Designing a minibinder against FlgN

The target was FlgN from Geobacteraceae, a member of a family of flagellar export chaperones. Its site was largely helical, with a stretch of leucine, valine and phenylalanine side chains facing a 71-residue binder built on two helices.

Target sequence: MADSIPELIMALSEKGSMMDELLKLLEEEHRLIVKLDTANLETQMGKTRELFVRLERSGNLSRQLMKQLAAELGLPEAAGLSPLLPKVALPHRKTLMELQRKLLETGAALDHLMAFNRELLYGALRTVNRSLEFFGHLFSRSTTYGKAGQMLGAAPHARIICKEI

Starting binder: MSKEFEKEFKEAKKEFKRLKKEYKKNPNDYDKKKFDEWFELLDKFFDIFKAYFSAKKFALQYDLYEAAKKK

Folding the sequences together gives this model.
Amino acid sequence: MADSIPELIMALSEKGSMMDELLKLLEEEHRLIVKLDTANLETQMGKTRELFVRLERSGNLSRQLMKQLAAELGLPEAAGLSPLLPKVALPHRKTLMELQRKLLETGAALDHLMAFNRELLYGALRTVNRSLEFFGHLFSRSTTYGKAGQMLGAAPHARIICKEI
Amino acid sequence: MSKEFEKEFKEAKKEFKRLKKEYKKNPNDYDKKKFDEWFELLDKFFDIFKAYFSAKKFALQYDLYEAAKKK
């Protein structure tokens, strides 16, 4: 009984720490994509996958503890912490409110960064497709004229592709 | 993982392989250094896409986060 609130505080604090770590990993993934650092990206993706597994487990624990606390307080099971807070005594309520604020703030930042990285990946694929179309036209001209490679003489495609990422 | 993105990735990879084959037919018709650099760059992009799609890495990362966020 008395241990439900301290356990919940600990679980939410650990979840927050994992979410902060995930932010750092996703920021690094963004940088590695921009640099085209494929070897380090694969390693980084492994770290991110492991962290998601730990985060899933932490989320399950947090939900179980909130369900237990709701029952102890005579409240129906809820999707989050807000319905429970008015029934939690100080100083624990204050601690849980601050954890809630931080988790929501960090969660919003994660949503943004996940979307940002997804859009970067879509943008990279669009850039690749434009490059393939350009080279496809160049090979068609080569078939017709036999000199298409000389007209591609500068490496502007590499700069254009990197620029657009 | 978006099915539309995966479809576009597979189509791009198929076209890349086709262009490599066309290049090999008449390699002396082109500036070899510039085309080799170009193919190396595109290989890097496809390695990035592979890292995101291999063995459900991208889908797992995305789905697991969505499950965790709902809590």

All structures and binding outcomes here were predicted by computation, and none was measured. Each candidate was made from, and compared with, the best design so far, called the reference. Replacements were always in the binder.

1. Replacing F with Y at position 45 was predicted to strengthen binding. In helix 2, the phenylalanine had touched target L36, A124, V128, I161 and I165. Tyrosine kept the first three, while the pose shifted and the backbone of binder M1 gained a hydrogen bond to target Y122. The benefit may have come from this reseating, since no hydrogen bond appeared for the new hydroxyl. This candidate became the reference.

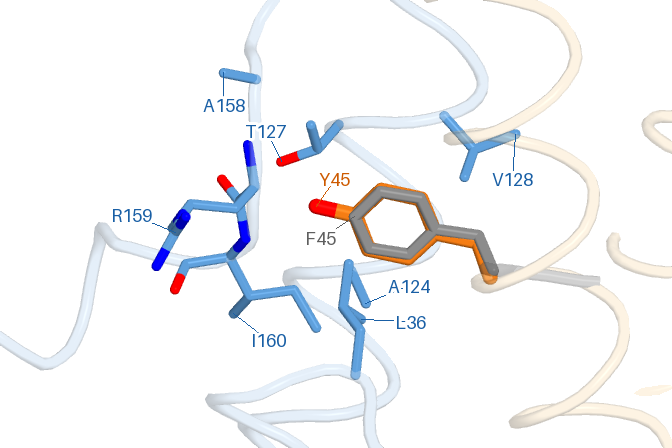
F to Y at position 45, with the old side chain gray, the new one orange, and target residues including L36, A124 and V128 blue. These views use one predicted model apiece and draw its polar contacts as dashes; the text follows the consensus of the predictions, so the two can differ.

2. With K to W at position 34, predicted affinity was about the same. This helix 2 residue traded contact with target F135 for contact with A155, apparently an even exchange. The reference stood.

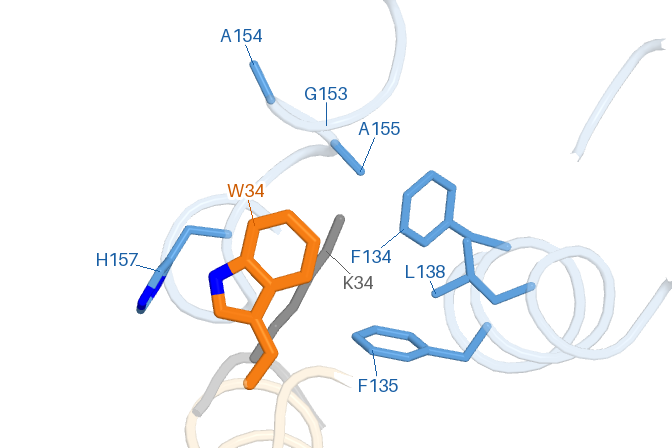
K to W at position 34, near target F135 and A155.

3. E to D at position 8, together with F to Q at position 35, made the binder far less likely to bind, by the model. Position 8, in helix 1, went from grazing target L125 to grazing H157 and I160. In helix 2, F35 had lain against target F135, L138 and F139, whereas glutamine found no lasting partner. The pose moved, and binder M1, F5 and E22 lost contacts. Removing the aromatic ring was the likelier cause, although neither replacement was tested alone. Both were dropped.

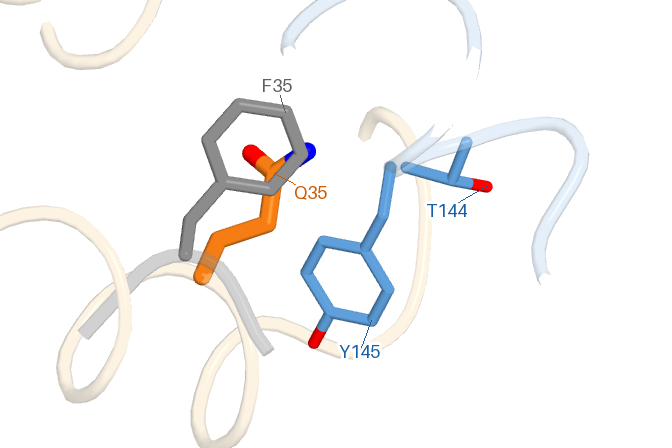
F to Q at position 35, with the old binder overlaid on the new pose, near target T144 and Y145.

4. L to R at position 64 left predicted binding essentially unchanged. The loop leucine had touched target F52, and arginine made no consistent contact, suggesting that this hydrophobic pairing contributed little. Leucine stayed.

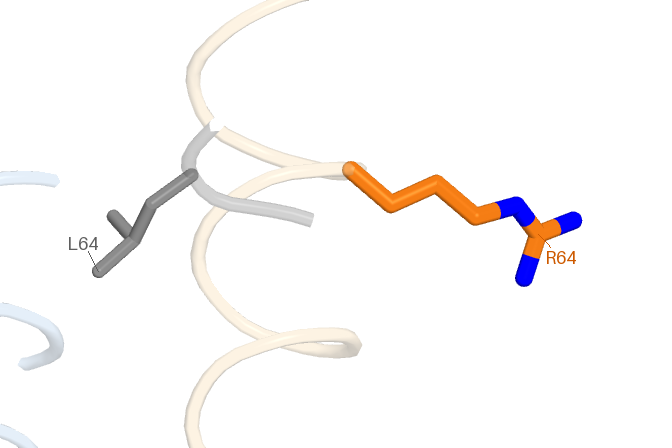
L to R at position 64, with the old binder overlaid on the new pose and no target residue near enough to draw.

5. Combining K to Y at position 34 with Y to K at position 65 had little effect on predicted affinity. Tyrosine 34 still met target F135, but loop position 65 lost target D111, despite lysine's complementary charge. The pose shifted and binder M1 lost its hydrogen bond, so that bond alone seemed not to be decisive. Neither replacement was kept.

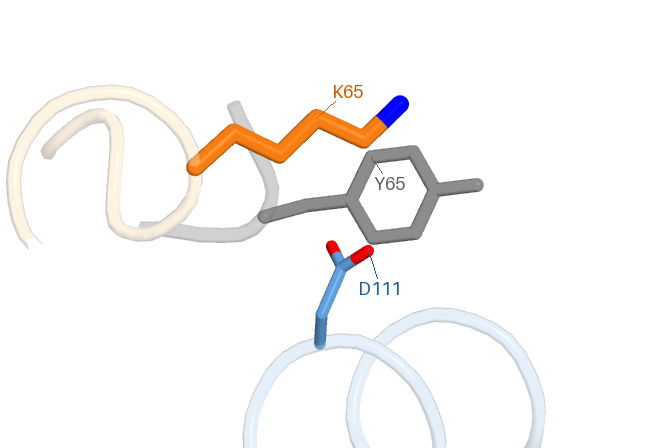
Y to K at position 65, with the old binder overlaid on the new pose, near target D111.

6. After Y to L at position 52, the design was about as likely to bind, by the model. Leucine preserved the helix 2 contacts with target M45 and L121, and in a shifted pose binder A51 reached target L41. An aliphatic side chain apparently sufficed here, but the reference was retained.

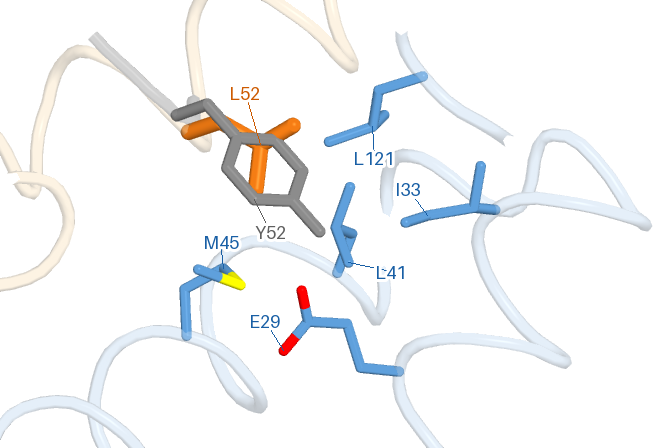
Y to L at position 52, near target L41, M45 and L121.

7. F to I at position 16 was predicted to destabilize the complex severely. Both residues touched target L132 from helix 1, but binder L42 lost that leucine and binder K34 lost target F135. Isoleucine branches close to the backbone and may have disturbed neighboring packing, though the contacts hardly explained so large a drop. It was rejected.

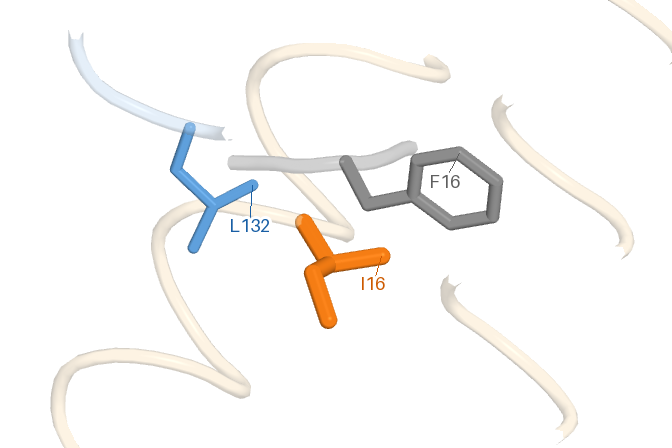
F to I at position 16, beside target L132.

8. Predicted affinity held steady with D to A at position 29. The loop aspartate had only brushed target S142, so alanine probably gave up little. Binder Y62 gained contact with target M114, but the reference stood.

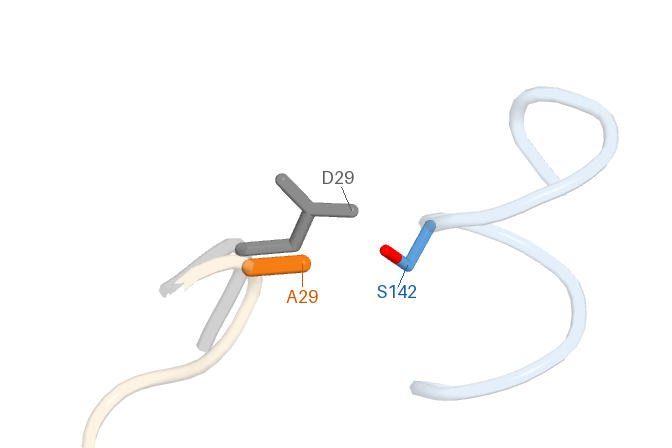
D to A at position 29, near target S142.

9. F to L at position 16, paired with L to M at position 42, made no appreciable difference to predicted binding. Leucine 16 still met target L132. In helix 2, methionine kept target V128 and exchanged L132 for S131. At least in this pairing, position 16 did not need a ring, which suggested that isoleucine's shape had been the difficulty. Neither replacement was carried forward.

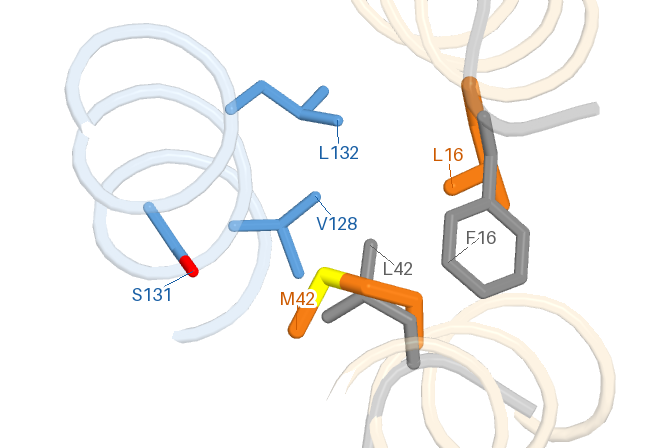
F to L at position 16 and L to M at position 42, near target V128, S131 and L132.

10. E to Y at position 15 was predicted to be roughly neutral. From helix 1, tyrosine kept target L132 and added A155 as the pose shifted. The extra surface evidently bought little, and glutamate stayed.

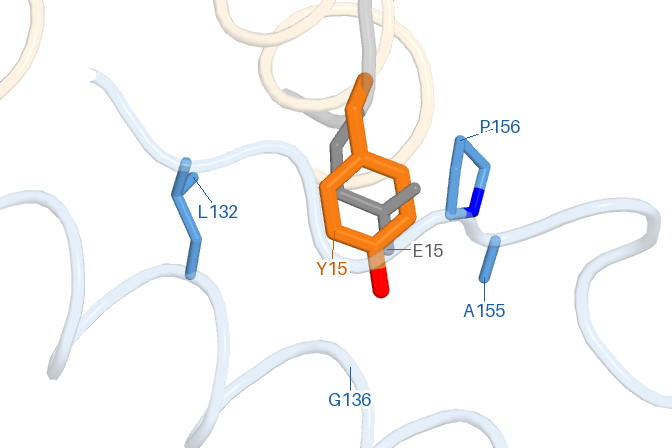
E to Y at position 15, near target L132 and A155.

11. With K to N at position 57, the modelled likelihood of binding scarcely moved. Lysine had no persistent partner and asparagine only skimmed target R49, so this helix 2 position appeared peripheral. The reference was unchanged.

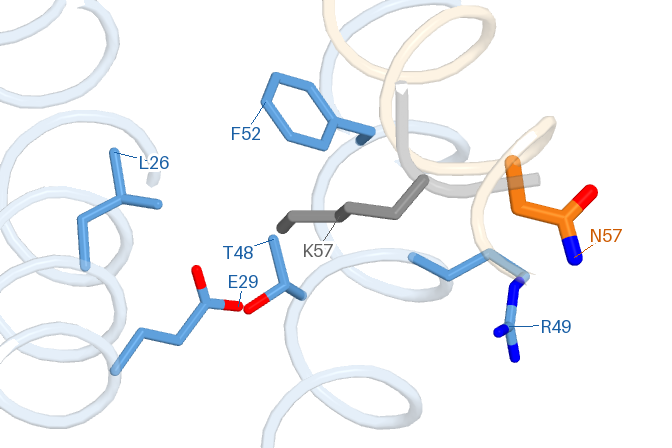
K to N at position 57, near target R49 and F52.

12. D to N at position 47 neither raised nor lowered predicted affinity appreciably. Both side chains rested against target T38 from helix 2, implying that this contact did not require a negative charge. Aspartate was retained.

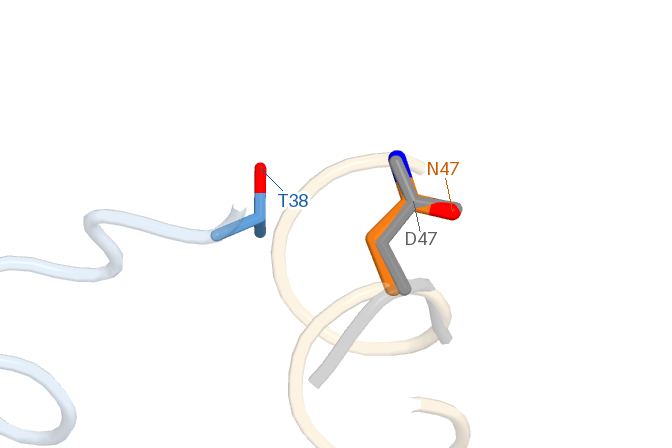
D to N at position 47, beside target T38.

13. E to Q at position 22 gave much the same predicted binding. Glutamine preserved the helix 1 contact with target F139, which probably depended more on side-chain length than on charge. The reference stood.

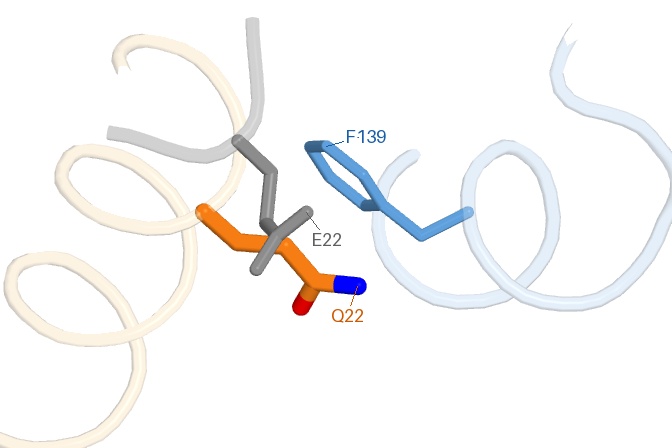
E to Q at position 22, beside target F139.

14. With F to D at position 16, predicted affinity was lower. Aspartate only grazed target L132, binder K34 lost target F135, and binder F35 lost target L138, although M1 and L19 gained contacts. A short, charged group seemed poorly suited to this hydrophobic surface. Isoleucine had fared worse still, so hydrophobicity alone could not explain the position's preferences. Phenylalanine stayed.

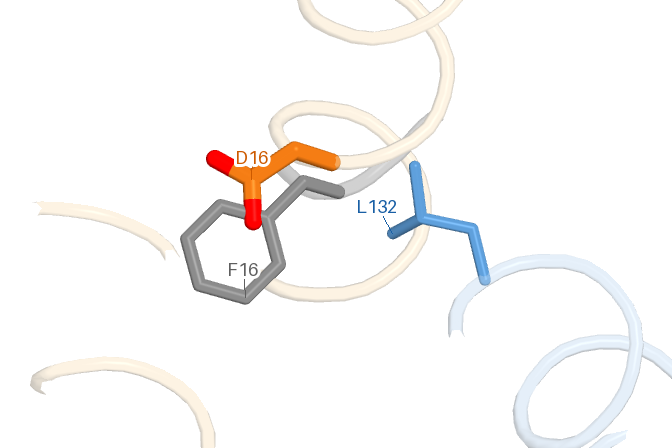
F to D at position 16, beside target L132.

15. D to E at position 47 left the predicted stability of the complex about level. The longer acid still touched target T38, suggesting tolerance of length as well as charge. It was not adopted.

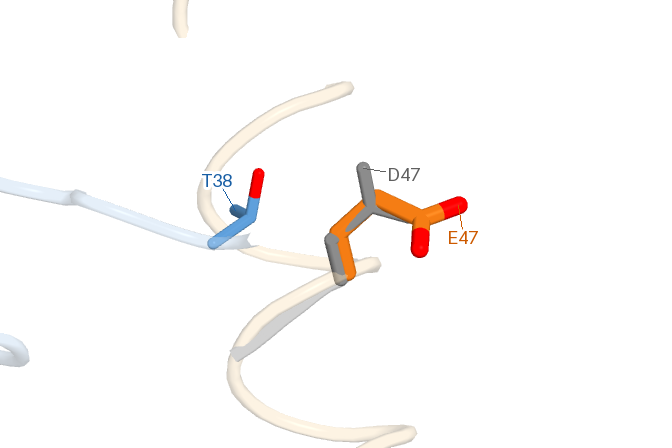
D to E at position 47, beside target T38.

16. F to W at position 9, together with A to I at position 68, was predicted to stabilize the complex. In helix 1, the larger tryptophan ring turned a glancing contact with target L125 into a firm one. In the terminal loop, where alanine had no regular partner, isoleucine settled against target L103 and L104, and its backbone hydrogen-bonded to target Q100. Either added hydrophobic contact could have helped, and their shares could not be separated. This candidate became the reference.

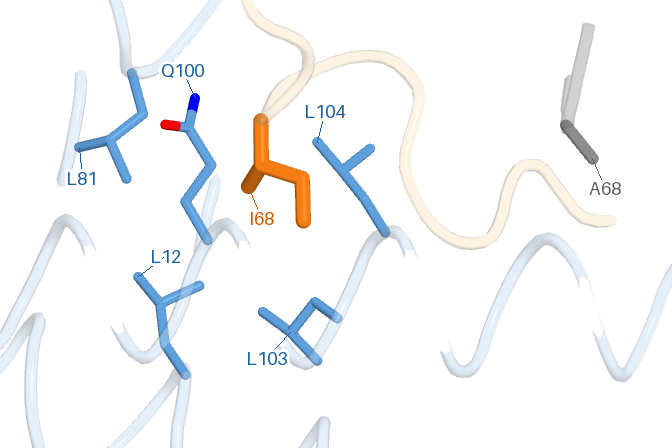
A to I at position 68, with the old binder overlaid on the new pose, near target Q100, L103 and L104.

17. Y to W at position 65 left predicted affinity about where it was. Tyrosine had touched target L104, G107 and D111, hydrogen-bonding to the last. Tryptophan lost L104 and the hydrogen bond but reached target M19, perhaps in compensation. The reference was retained.

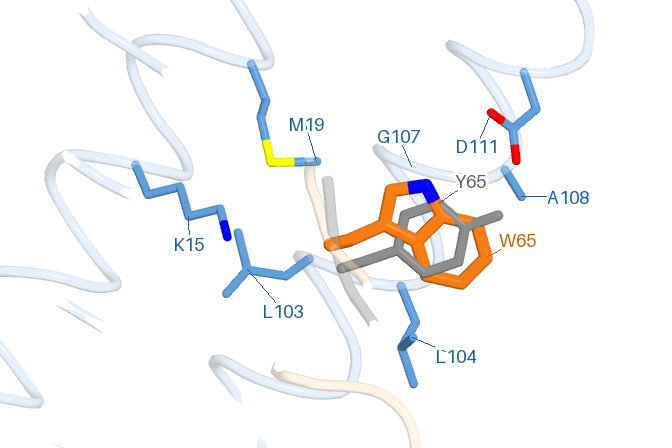
Y to W at position 65, near target M19, L104, G107 and D111.

The best design was candidate 16, which carried W9, Y45 and I68. By the model it was far more likely to bind than the starting binder, and its interface was predicted with confidence.

Final binder: MSKEFEKEWKEAKKEFKRLKKEYKKNPNDYDKKKFDEWFELLDKYFDIFKAYFSAKKFALQYDLYEAIKKK

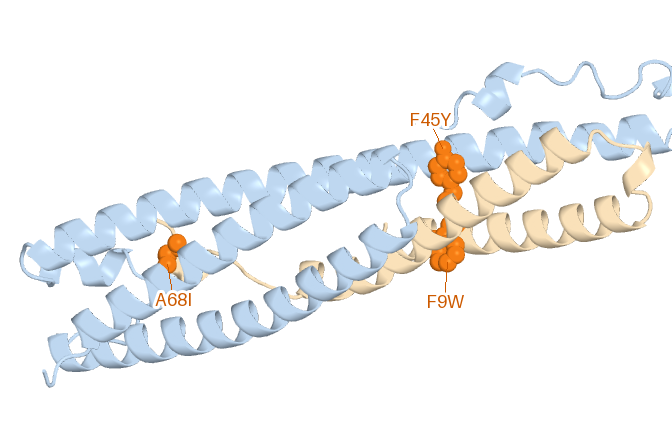
The final complex, with the target pale blue, the binder pale orange, and side chains that differ from the start shown as orange spheres.

Against FlgN, the predictions favored large hydrophobic side chains along the target stretch from L121 to F139. Binder F5, W9 and F49 gathered around target L125; Y45 and F46 met target V128; F16, L19, W38 and L42 surrounded target L132; and F35 covered target F135, L138 and F139. Binder W38 also hydrogen-bonded to target S131, while I48 and I68 reached further patches around target L36 and L104. Several of these positions were never varied, so their roles rested on modelled contacts alone.

Among the tested choices, the predictions favored tyrosine at position 45, and tryptophan at 9 together with isoleucine at 68. Position 16 suited phenylalanine, or leucine alongside M42. They argued against isoleucine or aspartate at 16 and, less certainly, against glutamine in place of the ring at 35. Positions 15, 22, 29, 34, 47, 52, 57, 64 and 65 tolerated the replacements tried, with no clear predicted gain.